Client: The target is the ribonuclease P protein component from Chloroflexota.

Target sequence: MKKELRIRKPLDFSHVYTNGRSWVNGLLVLKALHVDNSHESRFGFTVARRTGNTVVRNTVKRRLRESVRHTLVKDGWDMIFVARQKAAVVSYQELRDAVQSILSKANLLTIDRQEKT

Starting minibinder: MEKEIEFYGGYESENEDNDVLKTLFFIAEKKKIKKVIKKYKKLLKNSYVFIYRLNGKNYLNIDIIQDSEEKAEKVKKEIEKIFEKEGLIKIQ

In silico complex, binder last:
């Protein structure tokens, strides 16, 4: 499985927060900024501090990362997934469904090519 | 270190895909931002709050989440009025 690209620099996170668009569903806030169509999309994963201790937050981040890795997304974007507090107490499948749903809401999924086949 | 991003999350009673999201941005000193968000926790109950640093300034981003456009706009206007009165500088 190919590892997804990560947003690593604090400045790059700040640009997405400041200049990006935002979407919400029951488990997630998605913030996304279009950067350049010629580059692979990059991903950030953030969990609200009050969601739990370090172990709980890292588990939620890991599950989010795994969910995004299994999802076909458009290239050219910096995307930050913010886990809402409830994300720590739902099943992995519910979290995965929420990732799909919020990306669909934002029109960032790339699934039409597979359906044409 | 000034690169930390702090998140203050509200808990909503319902997981609804029809939630309305509105955003606000302010700048101020970090200590003032923290003081104001603590003072008005009730007003921010259904909001997510991000404090971050960009170009030497401290930003406060507030994601207001309500179950209708009308409620979201009312909360947004109330936050704008109160936070500007507290000395935060609104950006858009």
């Amino acid at each position: 499985m190919k590892k997804e690209l990560r947003i690593r620099k604090p400045l790059d996170f700040s640009h997405v927060y400041t200049n990006g668009r935002s979407w919400v569903n029951g488990l997630l806030v998605l913030k996304a900024l279009h950067v350049d169509n010629s580059h692979e999309s990059r991903f950030g994963f953030t969990v609200a501090r009050r969601t739990g201790n370090t172990v709980v937050r890292n588990t939620v981040k890991r599950r989010l990362r795994e969910s995004v890795r299994h999802t076909l997304v458009k290239d050219g974007w910096d995307m930050i997934f913010v886990a809402r507090q409830k994300a720590a107490v739902v099943s992995y499948q519910e979290l995965r469904d929420a990732v799909q749903s919020i990306l669909s809401k934002a029109n960032l999924l790339t699934i039409d090519r597979q359906e044409k086949t | 270190m000034e690169k930390e991003i702090e998140f203050y999350g509200g808990y909503e009673s319902e997981n609804e895909d029809n939630d309305v999201l509105k955003t606000l941005f302010f700048i101020a000193e970090k200590k003032k931002i923290k003081k104001v968000i603590k003072k008005y926790k009730k007003l921010l109950k259904n909001s997510y709050v991000f404090i971050y640093r960009l170009n030497g300034k401290n930003y406060l981003n507030i994601d207001i989440i309500q179950d209708s456009e009308e409620k979201a706009e009312k909360v947004k206007k109330e936050i704008e009025k109160i936070f500007e009165k507290e000395g935060l500088i609104k950006i858009q």

How does the binder sit?

Consultant: All structures and outcomes here are computed, not measured by experiment. The binder lays its strands against the target. Binder Phe50 rests on target Tyr17, Lys31 and Val82, while binder Tyr52 and Leu54 cover the target helix carrying Ser14 and Thr18. Target Lys31 forms a hydrogen bond with binder Asn61 and a salt bridge with binder Asp63. Elsewhere, binder Phe7 meets target Thr46 and Ala48, and binder Tyr48 lies against target Arg84.

Client: How would you characterise the impact of the binder mutations F7L/Y48K/Y52D/D63N on the bound state?

Consultant: It is predicted to be destabilised, so the parent sequence stays. The mutant has no reliable pose, leaving its contacts unknown. It replaces the tyrosines that hydrogen-bond to target Arg84 and Thr18, shrinks binder Phe7 and removes the charge paired with target Lys31. Any of these could contribute.

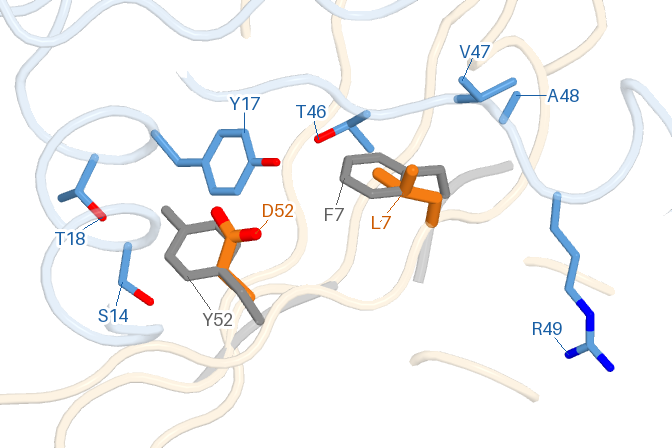
F7L and Y52D laid onto the parent's pose near target Ser14, Tyr17, Thr18, Thr46 and Ala48, with old side chains gray, new ones orange and target residues blue. In every panel, a dashed line is a polar contact in that particular model; some don't hold up in repeat predictions, and the text doesn't count them.

Client: What's the verdict on K3I?

Consultant: Neutral: predicted binding is about the same, and the mutation is dropped. Binder Lys3 only grazes target Pro10, whereas isoleucine rests on target Tyr17. That gain may be offset by losses elsewhere, including the backbone hydrogen bond between binder Arg53 and target Ser14.

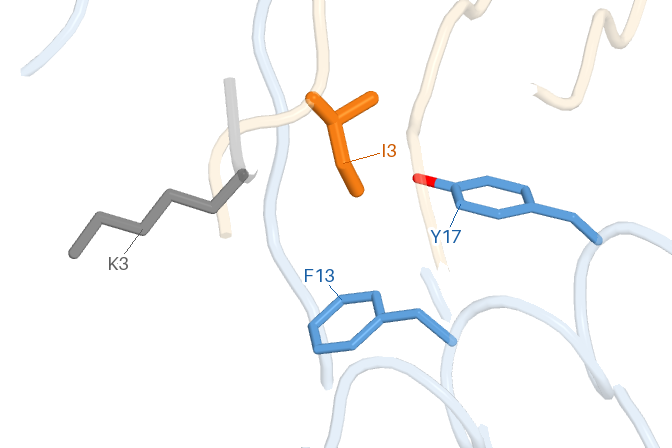
K3I near target Phe13 and Tyr17, with the old binder laid onto the new pose.

Client: Is D17I expected to increase the affinity of the binder for the target?

Consultant: Yes, an increase is expected, and this becomes the parent sequence. The loop residue trades a faint contact with target Lys105 for one with target Arg84, which explains little. Binder Lys41 also no longer sits near target Arg50, possibly easing repulsion between positive charges.

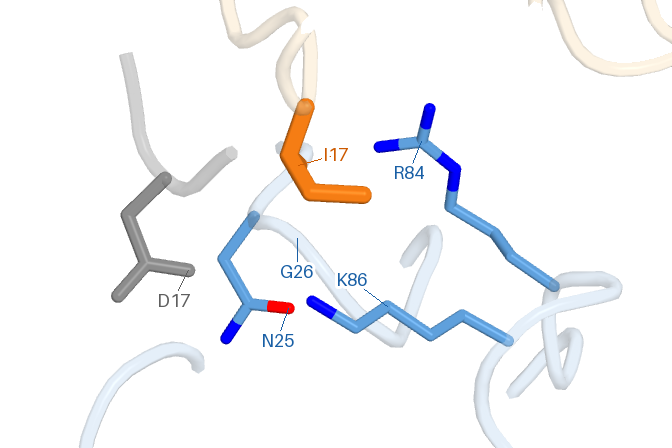
D17I near target Asn25, Gly26, Arg84 and Lys86, with the old binder laid onto the new pose.

Client: Consider G9A. Does it raise, lower, or preserve binding?

Consultant: It roughly preserves predicted binding, so the parent sequence stands. Gly9, in the binder's first strand, brushes target Arg49 and Arg50. Alanine brushes target Ala48 and Arg50, so the added methyl group seems to find little to hold.

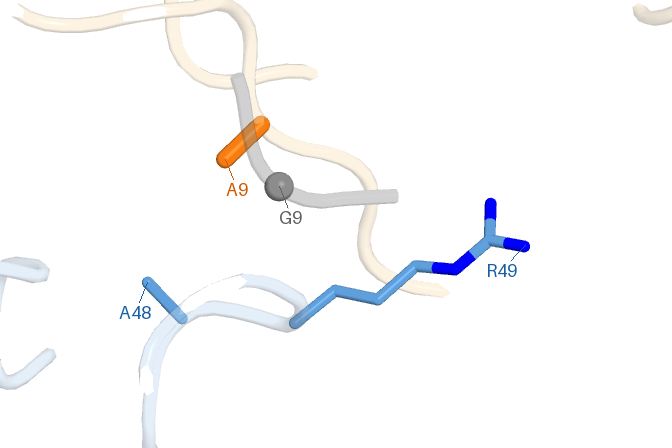
G9A beside target Ala48 and Arg49.

Client: How does N61W affect the bound state?

Consultant: The modelled bound state is greatly destabilised, and asparagine stays. Asn61, in the binder's fourth strand, hydrogen-bonds to target Lys31. Tryptophan cannot accept that bond and may be too bulky, though the mutant cannot be placed reliably enough to tell.

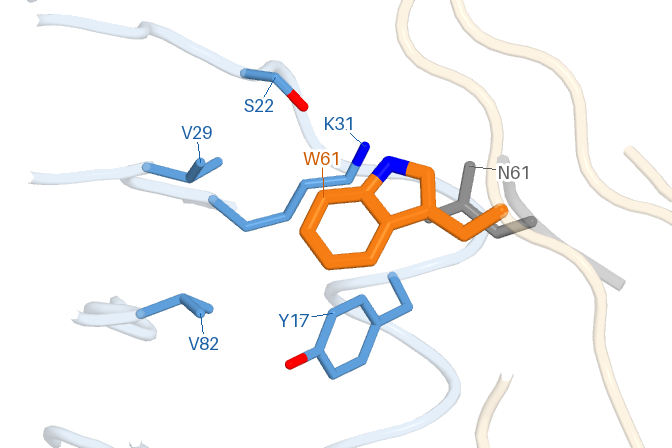
N61W among target Tyr17, Ser22, Val29, Lys31 and Val82.

Client: What's the verdict on T23E?

Consultant: Favourable: predicted binding improves, and the mutation is kept. Thr23, in the binder's second strand, hardly reaches target Ser22. The longer glutamate hydrogen-bonds to that serine and forms a salt bridge with target Lys31. Reach and complementary charge probably explain the gain.

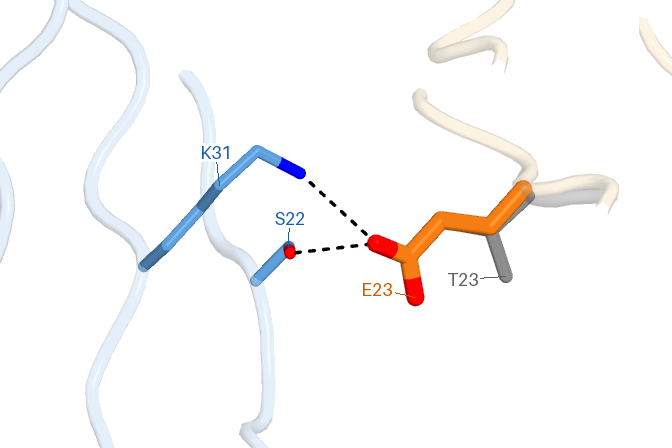
T23E beside target Ser22 and Lys31.

Client: Is Y11K/E16S/I17D/E29P expected to increase affinity?

Consultant: Yes, an increase is expected, and all four loop mutations enter the parent sequence. Binder Ile17 has no lasting contact by now, while the restored aspartate hydrogen-bonds to the backbone of target Gly26. Binder Ser16 newly skims target Asn25, Gly26 and Arg84. Binder Lys11 loses tyrosine's faint contacts, and position 29 stays off the interface. No mutation can be credited alone.

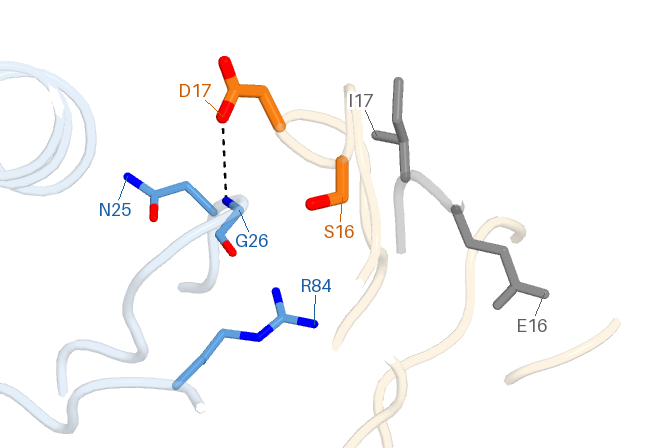
E16S and I17D near target Asn25, Gly26 and Arg84, with the old binder laid onto the new pose.

Client: Consider F25I. Does it raise, lower, or preserve binding?

Consultant: It preserves it in the prediction and is not adopted. Binder Phe25 lightly touches target Tyr17 and Thr18, while isoleucine settles against Thr18. However, binder Glu23 loses its hydrogen bond to target Ser22, and binder Asn61 switches from target Lys31 to the backbone of target Tyr17. These shifts may cancel.

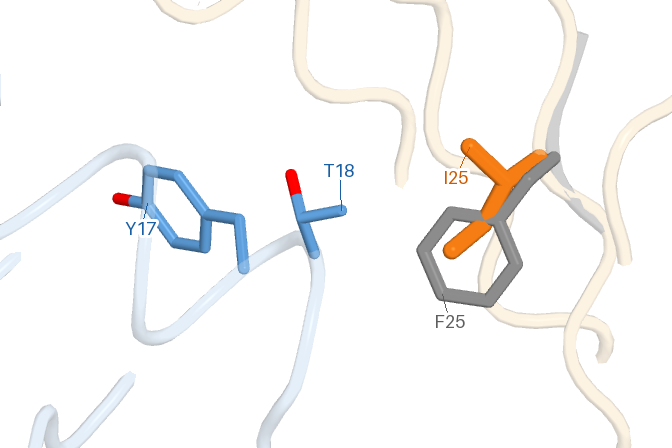
F25I beside target Tyr17 and Thr18.

Client: How would you characterise the impact of D17N/Y52Q?

Consultant: The computed bound state is strongly destabilised, so neither is kept. Binder Asn17 loses the bond to target Gly26. Binder Gln52 bonds to the backbone of target Pro10 but gives up tyrosine's hold on target Tyr17 and Thr18, and binder Phe50 leaves target Lys31 and Val82. New salt bridges from binder Glu2 and Glu4 apparently fail to compensate. Either mutation could be responsible.

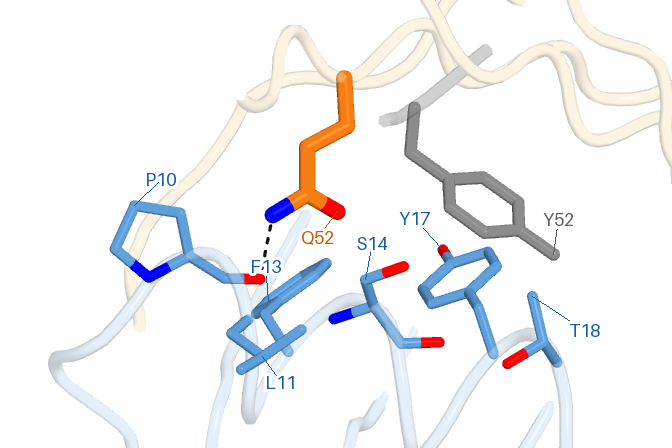
Y52Q near target Pro10, Ser14, Tyr17 and Thr18.

Client: What's the verdict on F7L/N15P?

Consultant: Favourable, with stronger predicted binding, and both carry forward. Binder Leu7 keeps phenylalanine's contacts with target Val47 and Ala48 but loses those with Thr46 and Val82. Binder Pro15 grazes target Gly26, Arg84 and Lys86, where asparagine has no stable contact. Proline may stiffen the loop, but the contacts alone don't explain the gain.

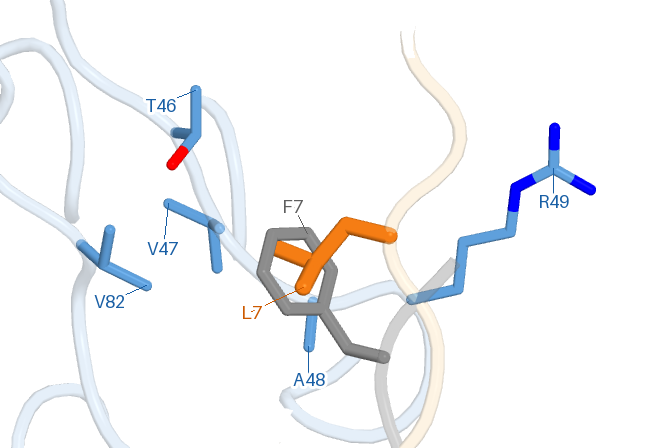
F7L near target Thr46, Val47, Ala48 and Val82.

Client: Is G9A expected to increase affinity in this parent sequence?

Consultant: Yes, here an increase is expected, and it is kept. Glycine only skims target Ala48 and Arg50, whereas alanine makes a backbone hydrogen bond to Arg50. Neighbouring binder Gly10 gains one to target Gln85, although binder Glu12 loses one there. Alanine restricts the backbone, which perhaps pays off only after the intervening mutations have changed its surroundings.

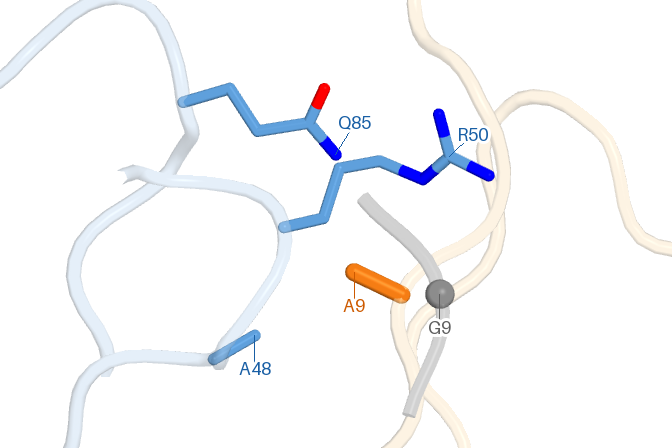
G9A near target Ala48, Arg50 and Gln85.

Client: Consider I5A/L54F. Is binding raised, lowered, or preserved?

Consultant: Preserved, by prediction, so the parent sequence stays. Shortening binder Ile5 gives up target Pro10 and Phe13 while retaining Tyr17. Binder Phe54 spreads further along that helix than leucine, adding target Leu11 and His15. Packing gained at one site may balance packing lost at the other.

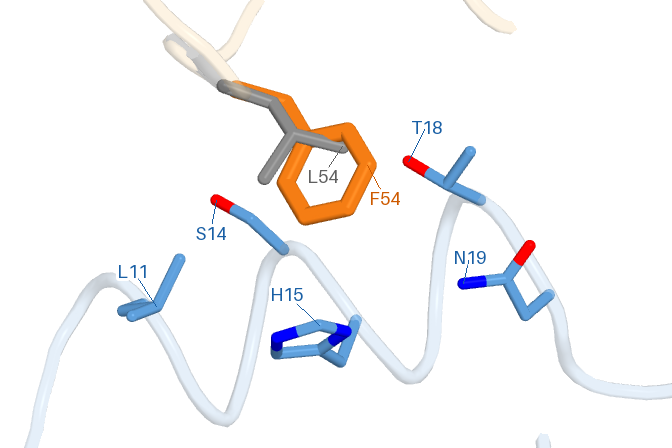
L54F near target Leu11, Ser14, His15 and Thr18.

Client: What is the impact of Y48E on the bound state?

Consultant: It is predicted to be severely destabilised, and tyrosine stays. Tyr48, in the binder's third strand, lies against target Val82 and Arg84 and hydrogen-bonds to the backbone of target Gln85. Glutamate holds no lasting contact, and binder Gly10 also loses its bond to that glutamine. The ring's shape and reach seem to matter more than a negative charge near the arginine.

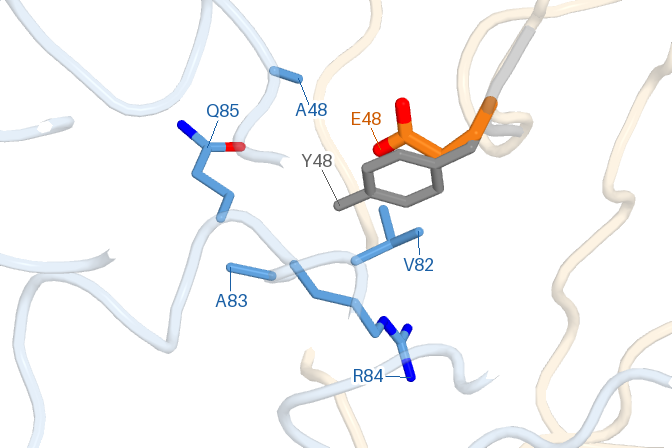
Y48E near target Val82, Arg84 and Gln85.

Client: And the verdict on E4D/Y59I?

Consultant: Neutral. Modelled binding is essentially unchanged, and neither is retained. Binder position 4 rests on target Pro10 with either acid, and binder position 59 scarcely reaches target Thr18 with either side chain. Both seem to tolerate these swaps, despite some contact shifts elsewhere.

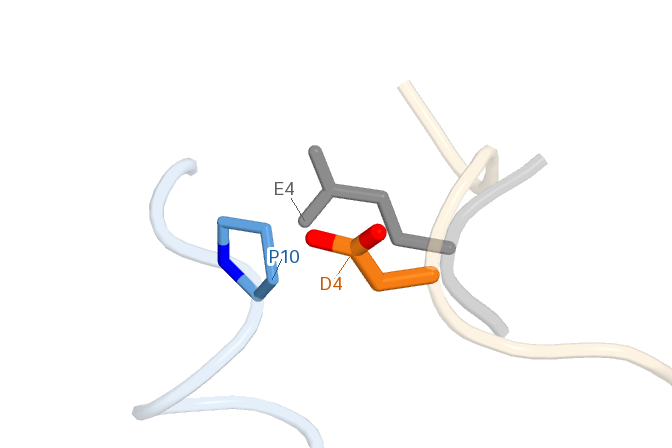
E4D beside target Pro10.

Client: Is V20W expected to increase affinity?

Consultant: No; little change is expected, and valine stays. Both residues, in the binder's second strand, merely brush target Val24, so the larger ring apparently adds no useful packing.

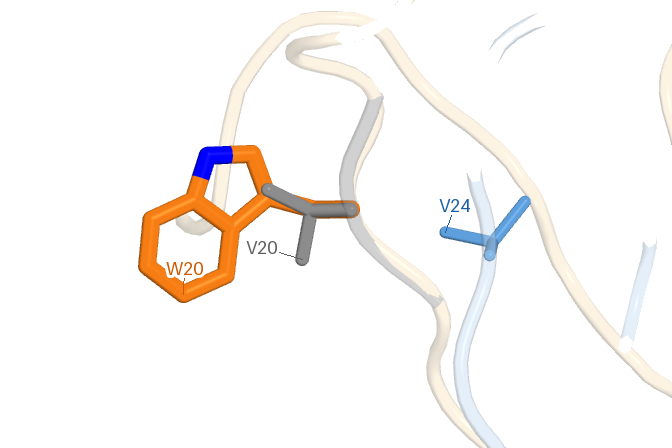
V20W beside target Val24.

Client: Consider E12Y. Does it raise, lower, or preserve binding?

Consultant: It sharply lowers predicted binding and is discarded. Binder Glu12, in a loop, lies against target Arg84 and Gln85, forming a salt bridge with the former and a hydrogen bond to the latter's backbone. Uncharged tyrosine only grazes them, and binder Gly10 and Tyr48 also lose their bonds to target Gln85. The glutamate probably anchors this whole network.

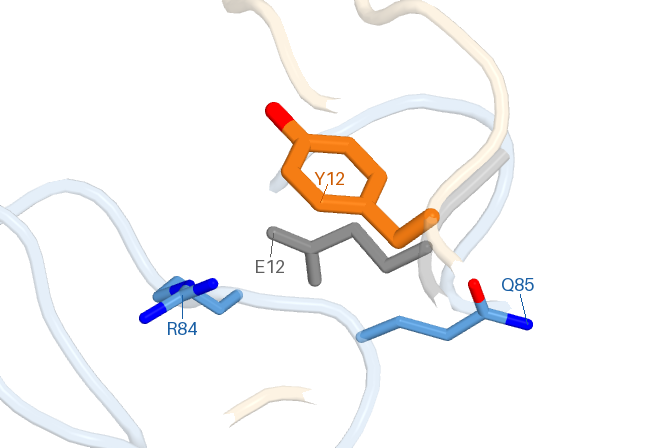
E12Y beside target Arg84 and Gln85.

Client: How would you characterise the impact of E2W/G10L/F50E/Y52Q?

Consultant: The predicted bound state is greatly destabilised, so the parent sequence stands. Binder Trp2 gains packing against target Pro10 and Phe13, but binder Leu10 loses the backbone bond to target Gln85. Binder Glu50 hydrogen-bonds to target Tyr17 while leaving target Lys31 and Val82, and binder Gln52 loses target Thr18. Lost aromatic packing is a plausible cause, though no mutation is isolated.

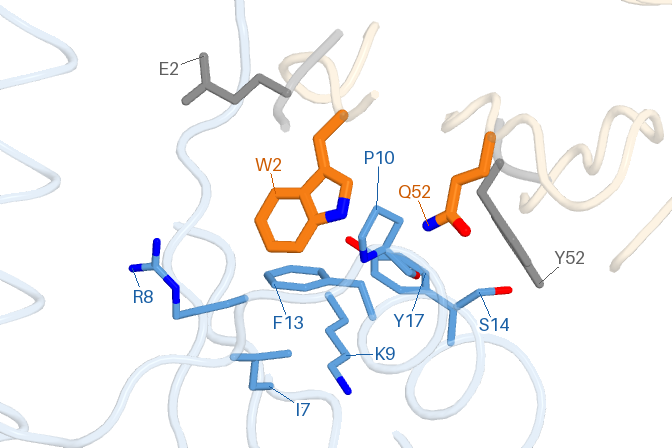
Y52Q and E2W near target Pro10, Phe13, Ser14 and Tyr17.

Client: Which design comes out best?

Consultant: The one carrying F7L/G9A/Y11K/N15P/E16S/T23E/E29P. It is predicted to bind far better than the start, with a confidently modelled interface.

Its sequence: MEKEIELYAGKESEPSDNDVLKELFFIAPKKKIKKVIKKYKKLLKNSYVFIYRLNGKNYLNIDIIQDSEEKAEKVKKEIEKIFEKEGLIKIQ

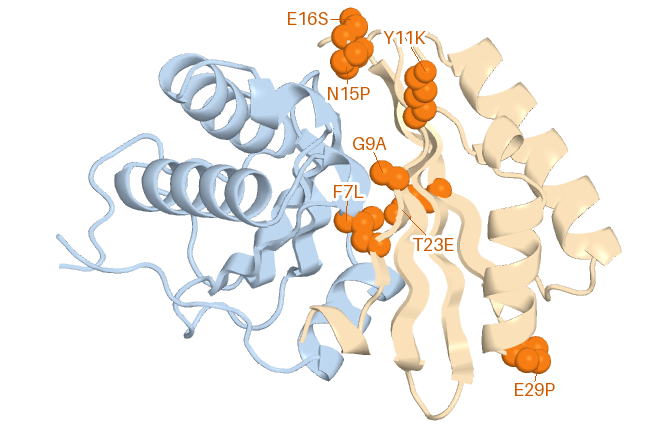
The final complex, with the target pale blue, the binder pale orange and side chains that differ from the start as orange spheres.

Client: What does this target want from a binder?

Consultant: The predictions favour an aromatic third strand: binder Tyr48 against target Val82 and Arg84, binder Phe50 against target Tyr17, Lys31 and Val82, and binder Tyr52 along target Ser14, Tyr17 and Thr18. Only Tyr48 is tested alone. Nonpolar binder Ile5, Leu7, Leu21 and Leu54 extend the packing.

They also favour well-placed acids facing the target's positive charges. Binder Glu23 and Asp63, helped by the small, polar Asn61, surround target Lys31, while binder Glu12 and Asp19 pair with target Arg84. Binder Ala9 and Gly10 add backbone bonds to target Arg50 and Gln85, although alanine's benefit depends on the surrounding sequence.

In the binder, the predictions argue against tryptophan at 61, tyrosine at 12, and trading the central aromatics for charged or smaller polar residues. Extra bulk at the fringe, as at position 20, brings no expected gain.